# Fitting a minibinder to the helices and loops of steroid Delta-isomerase

This site on an actinomycete steroid Delta-isomerase posed a mixed chemical problem. Its helices and loops presented greasy side chains beside polar groups and exposed backbone, so a binder had to cover nonpolar surface without stranding hydrogen-bonding partners.

Target sequence: MIEQFISATDAMGIVERLAQAKSRQDVTAAMAVYHPDAVLESPPLGTRHAGPEVENAVVGWFAFAPDYTVRVDGHGLHGETLCCCGEISFTPSFTWTGVALNGVRATVPVFMLFRFEDGRVSYESFHFDVAGVARQCGVEASDLVAAS

Starting binder, 68 residues: GSKKYNYKNFTAEDQREVAEKLFKDKLKKLKEEDPDVTEEDIKKREKGFEKGLDRGIKIREKVKKAQQ

Predicted starting complex, target first:
């Protein structure tokens, strides 16, 4: 039997490339990581982007979180599915409600789930503690969430 | 909607354009879904958004400078 599943080393290498591309706001490098049919969900924000729409999610995040960084503290791989846990940090640029942000760079837990096809991310679920970001930044979670 | 497939670099001007489009789309949905929203609320949201975006641009410039 030929093993067809991604290795943990390769999966984490892909995730690290994506994290670095996002931290430097490199749209070309970030989009090269995603499979053409990828789905990117951000459940705390209530968003889902598929295929060509994934670029909109990427640039939207760049606009919202211009100093974004992530540290992966642990991971687990089963088949083509990688779970990562760690922390993200960023300073939100704006609220949807006009409520002023206090300028604090928030640091909160993140959980990310990735699936892979052909060595590219075919699915991403980006779970971060939006309530924690709101608390640190002096606003309500509803001020930060695009979906009503 | 607008296509953004041609971003080669993400500039401060791109950040402004993307953020402004997202905000305008959100305001449009708000007006459609909440008939009680007032012009005063819309102006408050616009003022706060502009102030925050200006700060976000400055943060981006700091990050770019630190990466050189």

All structures and binding effects here came from computation, not experiment. Each mutant was made from the working design, the best binder up to that point, and compared with it.

## Arg45Asn and Gly56Leu

Predicted affinity fell sharply with Arg45Asn and Gly56Leu. In the binder's second helix, Arg45 had hydrogen-bonded to the backbone of target Trp96, while Gly56 lay near target Pro66 and Ser93. Lost reach or added bulk could have been responsible, but the mutant could not be placed reliably.

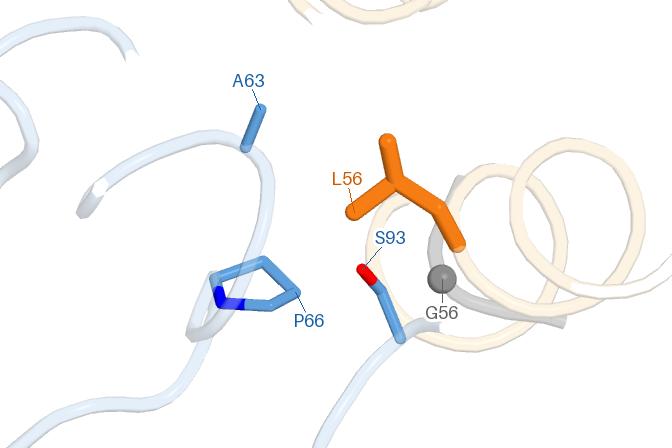
Gly56Leu near target Ala63, Pro66 and Ser93, with the old side chain gray, the new one orange and target residues blue. Here and below, any dashes link polar atoms that lie close in one sampled model; the discussion ignores those that don't recur across predictions.

## Tyr7Lys and Leu53His

Tyr7Lys with Leu53His seemed strongly to disfavor the modelled complex. Tyr7, in the binder's N-terminal loop, had rested on target Val27 and Val59, an unpromising surface for a charge; lysine merely grazed target Asp26 and Thr28. Histidine, like leucine, only brushed target Ser93.

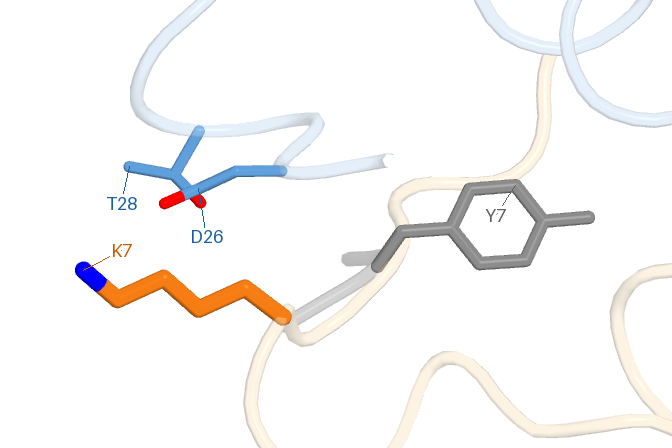
Tyr7Lys near target Asp26 and Thr28, with the old binder laid onto the new pose.

## Leu22Ala and Phe23Tyr

After Leu22Ala and Phe23Tyr, the binder was predicted to hold more loosely. Both first-helix positions still touched target Trp96. Alanine offers an indole less nonpolar surface, although the pairing left the cause unresolved.

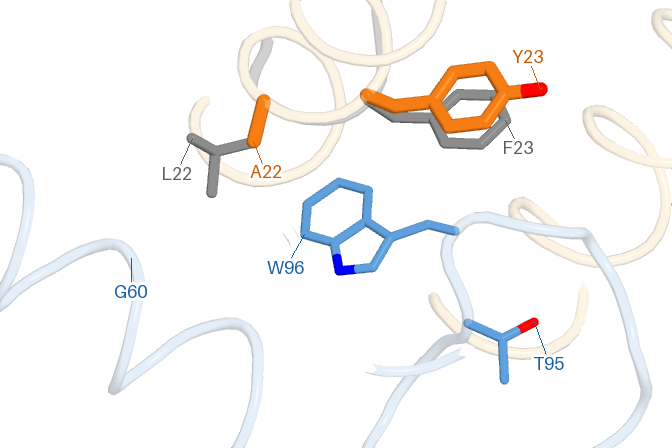
Leu22Ala and Phe23Tyr with target Gly60, Thr95 and Trp96.

## Gln15Leu and Val63Ala

With Gln15Leu and Val63Ala, the computed hold loosened. Leucine in the first helix still met target Ala63 but could not reproduce glutamine's hydrogen bond to its backbone. The shortened binder residue 63 lost target Asp67, and packing elsewhere thinned.

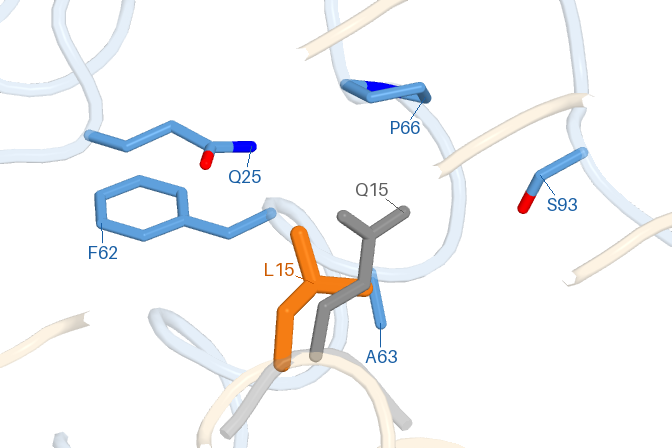
Gln15Leu near target Phe62, Ala63 and Pro66.

## Gln15Pro

Gln15Pro alone made little difference to predicted binding. The pose shifted, and proline settled against target Val59, giving up the bond to target Ala63. That bond was apparently dispensable, though the contacts did not show what compensated.

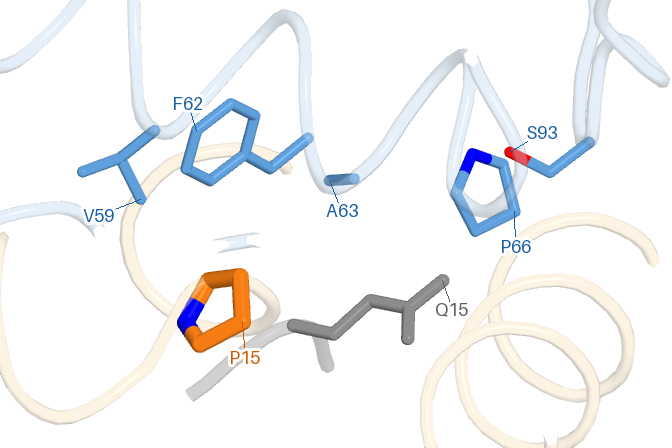
Gln15Pro near target Val59, Phe62 and Ala63.

## Gln15Ser and Leu53Ser

Expected affinity dropped steeply with Gln15Ser and Leu53Ser. Ser15 scarcely reached target Phe62 and Ala63, and binder Phe10 lost that alanine too. Position 53 stayed marginal to target Ser93; serine there might instead have weakened the binder's own packing.

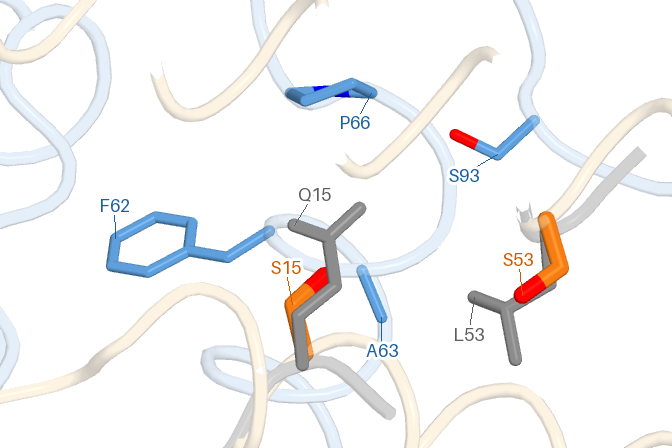
Gln15Ser and Leu53Ser with target Phe62, Ala63, Pro66 and Ser93.

## Tyr7Ser and Glu33Asp

Relative to the working design, Tyr7Ser with Glu33Asp appeared to disfavor the computed complex. Ser7 left the target's valines for its Thr28, hydrogen-bonding through its own backbone. Binder position 33 had no lasting target contact either way, making the missing ring the likelier cause.

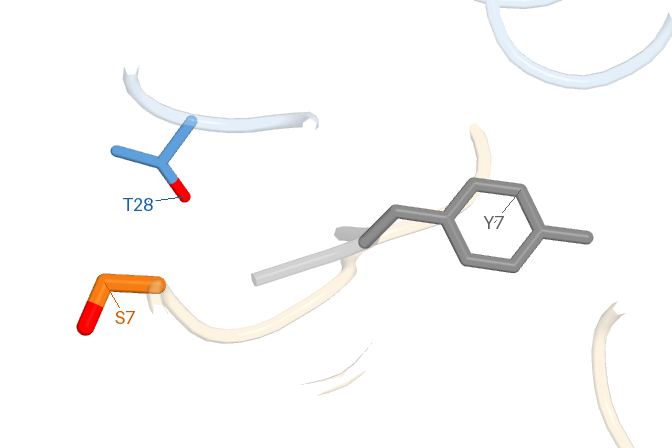
Tyr7Ser beside target Thr28, with the old binder laid onto the new pose.

## Tyr7Phe and Lys26Tyr

After Tyr7Phe and Lys26Tyr, the modelled binder held more tightly, and this became the working design. Phe7 kept target Val27 and Val59. In the first helix, Lys26 had touched target Trp96 and hydrogen-bonded to the backbone of target Ala146; tyrosine packed against both. Either change plausibly suited its nonpolar surroundings, but neither was tested alone.

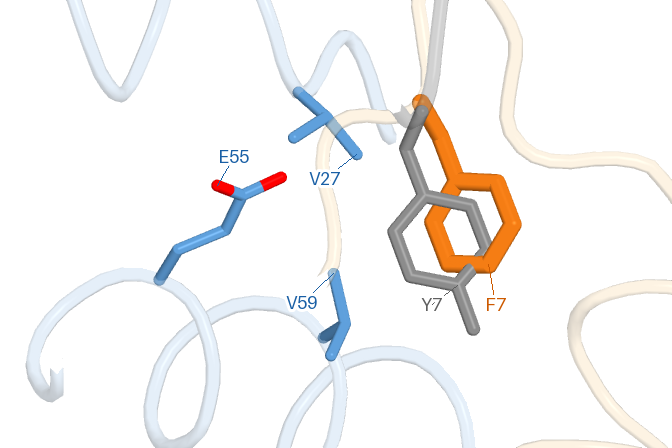
Tyr7Phe with target Val27, Glu55 and Val59.

## Phe7Tyr and Tyr26Ile

With Phe7Tyr and Tyr26Ile, the predicted hold loosened greatly. Both positions kept their target partners, so the contacts explained little. The restored hydroxyl or the replacement of a flat ring by a branched chain could have mattered.

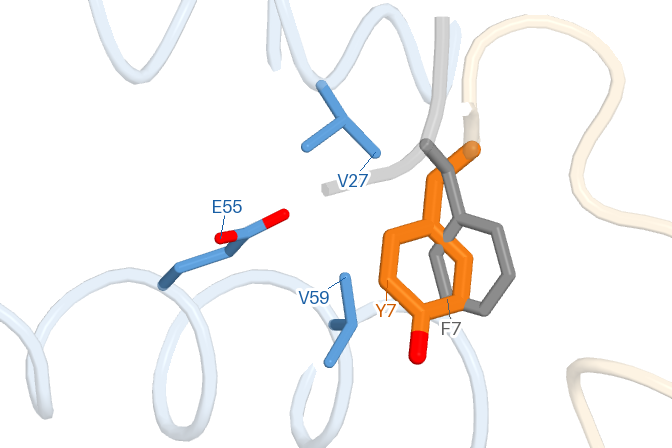
Phe7Tyr with target Val27, Glu55 and Val59.

## Tyr26Trp

Tyr26Trp made predicted binding much worse. Tryptophan still lay against target Trp96 and Ala146, so aromaticity alone was evidently insufficient; the larger ring perhaps fitted awkwardly.

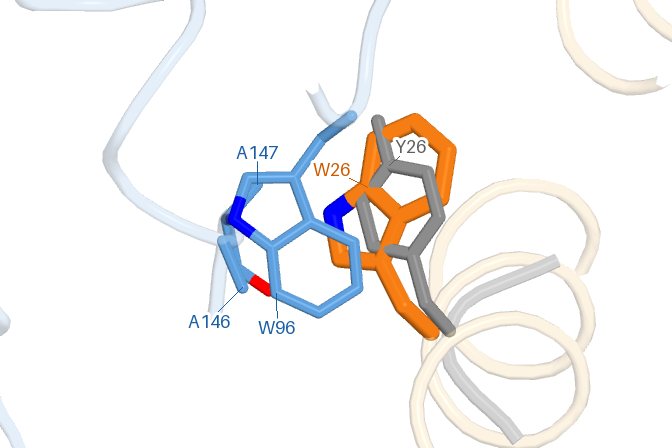
Tyr26Trp with target Trp96, Ala146 and Ala147.

## Phe23Tyr and Arg55Met

Computed affinity was retained with Phe23Tyr and Arg55Met, which were not carried forward. Tyr23 added a hydrogen bond to the backbone of target Trp96. In the second helix, Met55 exchanged arginine's bond to the backbone of target Leu101 for packing against that residue and target Gly103. Gains and losses may have cancelled.

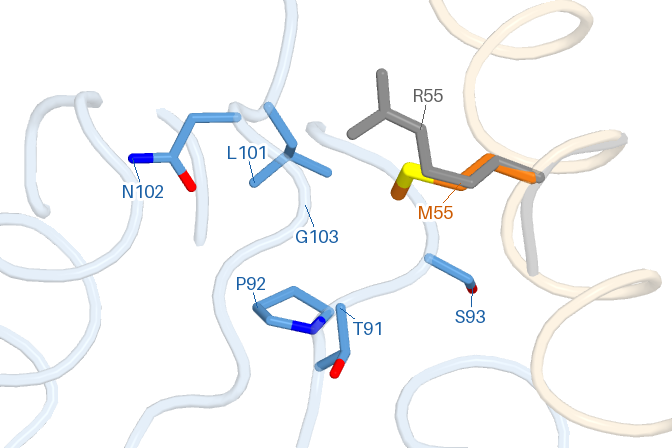
Arg55Met near target Leu101, Asn102 and Gly103.

## Phe23Val and Gly52Lys

Phe23Val with Gly52Lys seemed heavily to disfavor the predicted complex, which adopted a different pose. Valine lost target Trp96. Gly52, in the second helix, had sat near target Ser93; lysine only skimmed target Trp96, Thr97, Ser142 and Val145. Either lost aromatic packing or the long, charged chain might have displaced the binder.

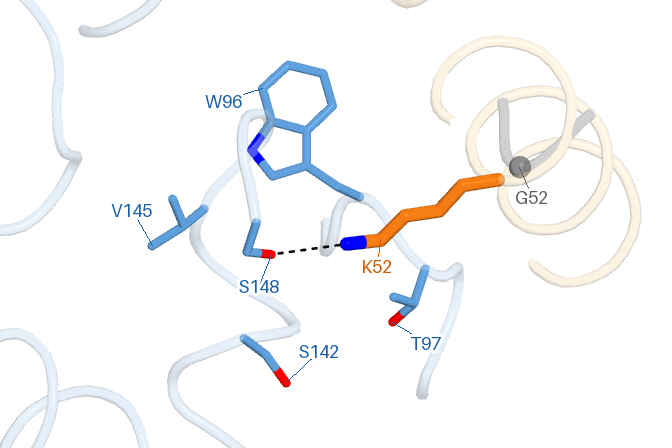
Gly52Lys near target Trp96, Thr97, Ser142 and Val145, with the old binder laid onto the new pose.

## Ser2Val and Gly48Asn

After Ser2Val and Gly48Asn, the binder was expected to hold far more loosely. Both positions had been peripheral; now Val2 met target Pro52 and Asn48 pressed against target Gly98, while binder Ile59 lost target Pro66. Crowding by the second helix was one possible explanation.

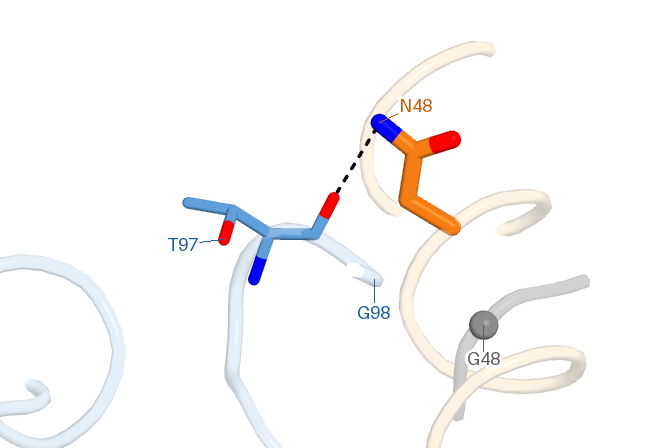
Gly48Asn beside target Thr97 and Gly98.

## Gly52Leu

With Gly52Leu, the modelled hold slackened severely. Leucine filled space beside target Phe94, Thr95, Gly98 and Leu101 that glycine had left open. It may have crowded this loop or covered polar groups without offering them a partner.

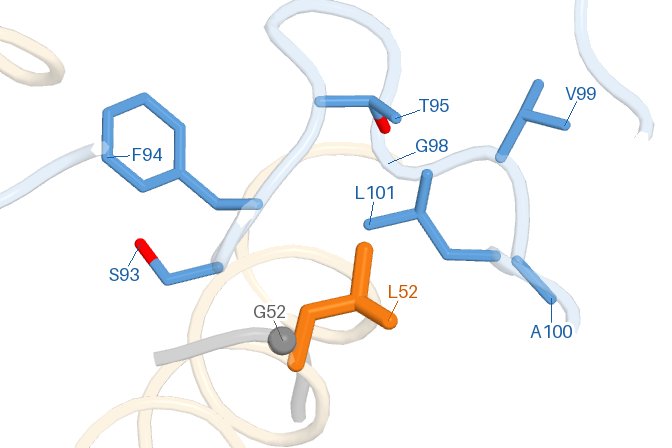
Gly52Leu with target Phe94, Thr95, Gly98 and Leu101.

## Arg45Trp

Arg45Trp made computed binding far worse and left the pose uncertain. A rigid indole presumably could not mimic arginine's flexible reach along target Thr97 to the backbone of target Trp96.

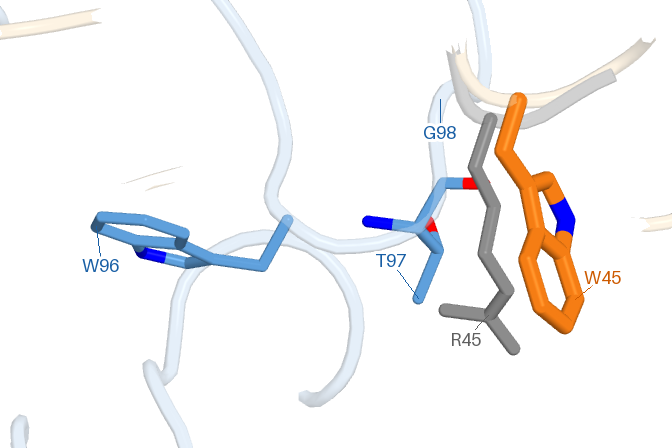
Arg45Trp near target Trp96, Thr97 and Gly98.

## Tyr26Val

Predicted affinity diminished greatly with Tyr26Val. Valine still touched target Trp96 and Ala146, but binder Arg45 lost its hydrogen bond to the target backbone. As with isoleucine, a branched chain probably substituted poorly for the ring.

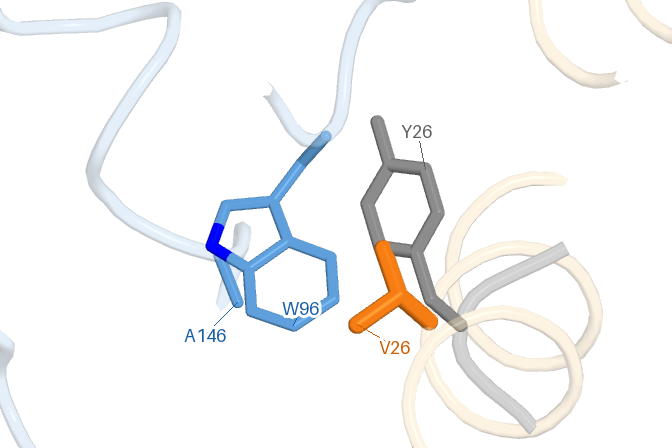
Tyr26Val with target Trp96 and Ala146.

## Tyr26Phe

Tyr26Phe seemed to leave the modelled complex about as favorable, and the working design kept tyrosine. Phenylalanine preserved the packing against target Trp96 and Ala146, suggesting that ring size and shape mattered more than the hydroxyl.

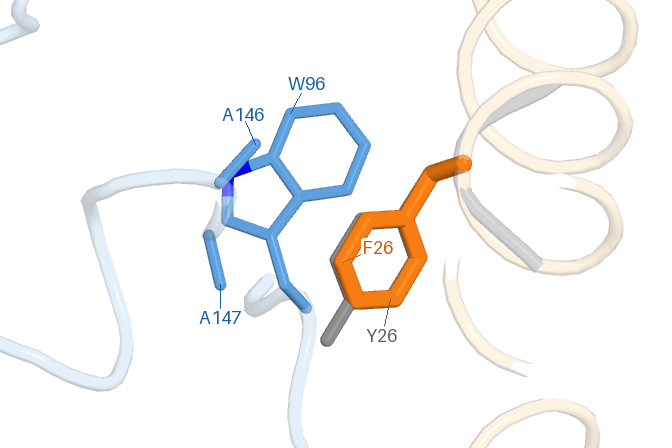
Tyr26Phe with target Trp96, Ala146 and Ala147.

## Gly52Asn

After Gly52Asn, the binder was predicted to hold more tightly, and the mutation was kept. Where glycine had only brushed target Ser93, asparagine hydrogen-bonded to target Thr95 and the backbone of target Val99 and Leu101. Binder Gln15 also gained a bond to target Ser93. Leucine is similar in size, so the amide's ability to donate and accept hydrogen bonds probably made the difference.

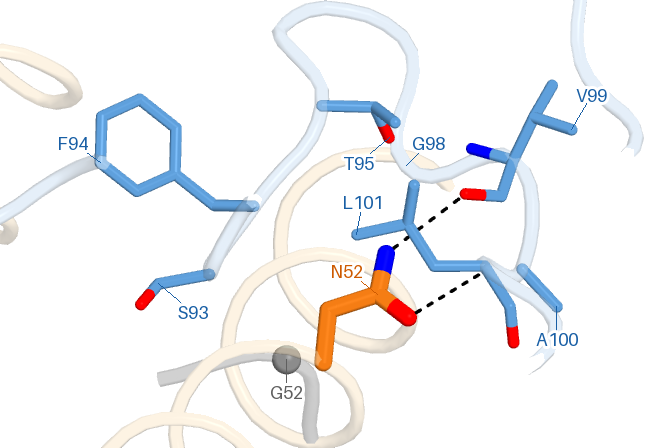
Gly52Asn with target Ser93, Thr95, Val99 and Leu101.

## The final design

The best design carried Tyr7Phe, Lys26Tyr and Gly52Asn. It was predicted to bind far better than the starting binder, with a confidently modelled interface.

Final sequence: GSKKYNFKNFTAEDQREVAEKLFKDYLKKLKEEDPDVTEEDIKKREKGFEKNLDRGIKIREKVKKAQQ

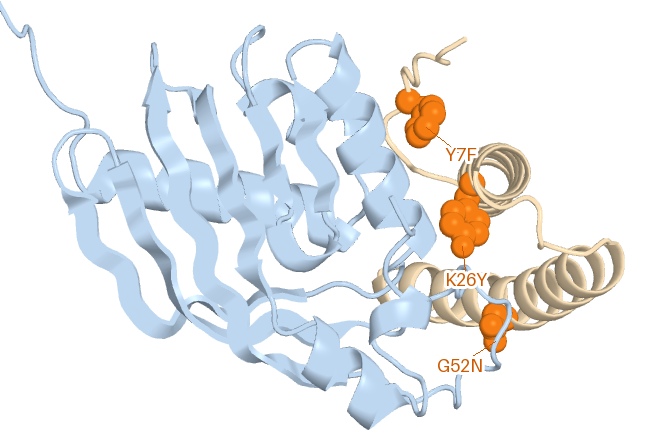
The final complex, with the target pale blue, the binder pale orange and side chains differing from the start as orange spheres.

## What this target wants

The predictions favored nonpolar packing in two regions. Binder Phe7, Phe10 and Val18 covered the target patch around Val27, Val59 and Ala63. Binder Leu22, Phe23 and Tyr26 gathered around target Trp96, with binder Ala19 and Phe49 against target Phe94. Position 26 preferred tyrosine or phenylalanine to tryptophan or branched aliphatic chains.

Along the target loop from Thr95 to Leu101, the models favored well-placed polar groups: a compact amide at binder position 52 and arginine at 45. Binder Gln15 and Arg55 also bonded to target backbone but appeared more replaceable.

The predictions argued against leucine at binder position 52 and tryptophan at 45. More tentatively, since these mutations came in pairs, they discouraged losing the ring at 7 or 23, shrinking Leu22, replacing Leu53 with a polar residue, and enlarging Gly48 or Gly56. Extra contact was often not enough; the favored side chains matched both the shape and the polarity of the surface they faced.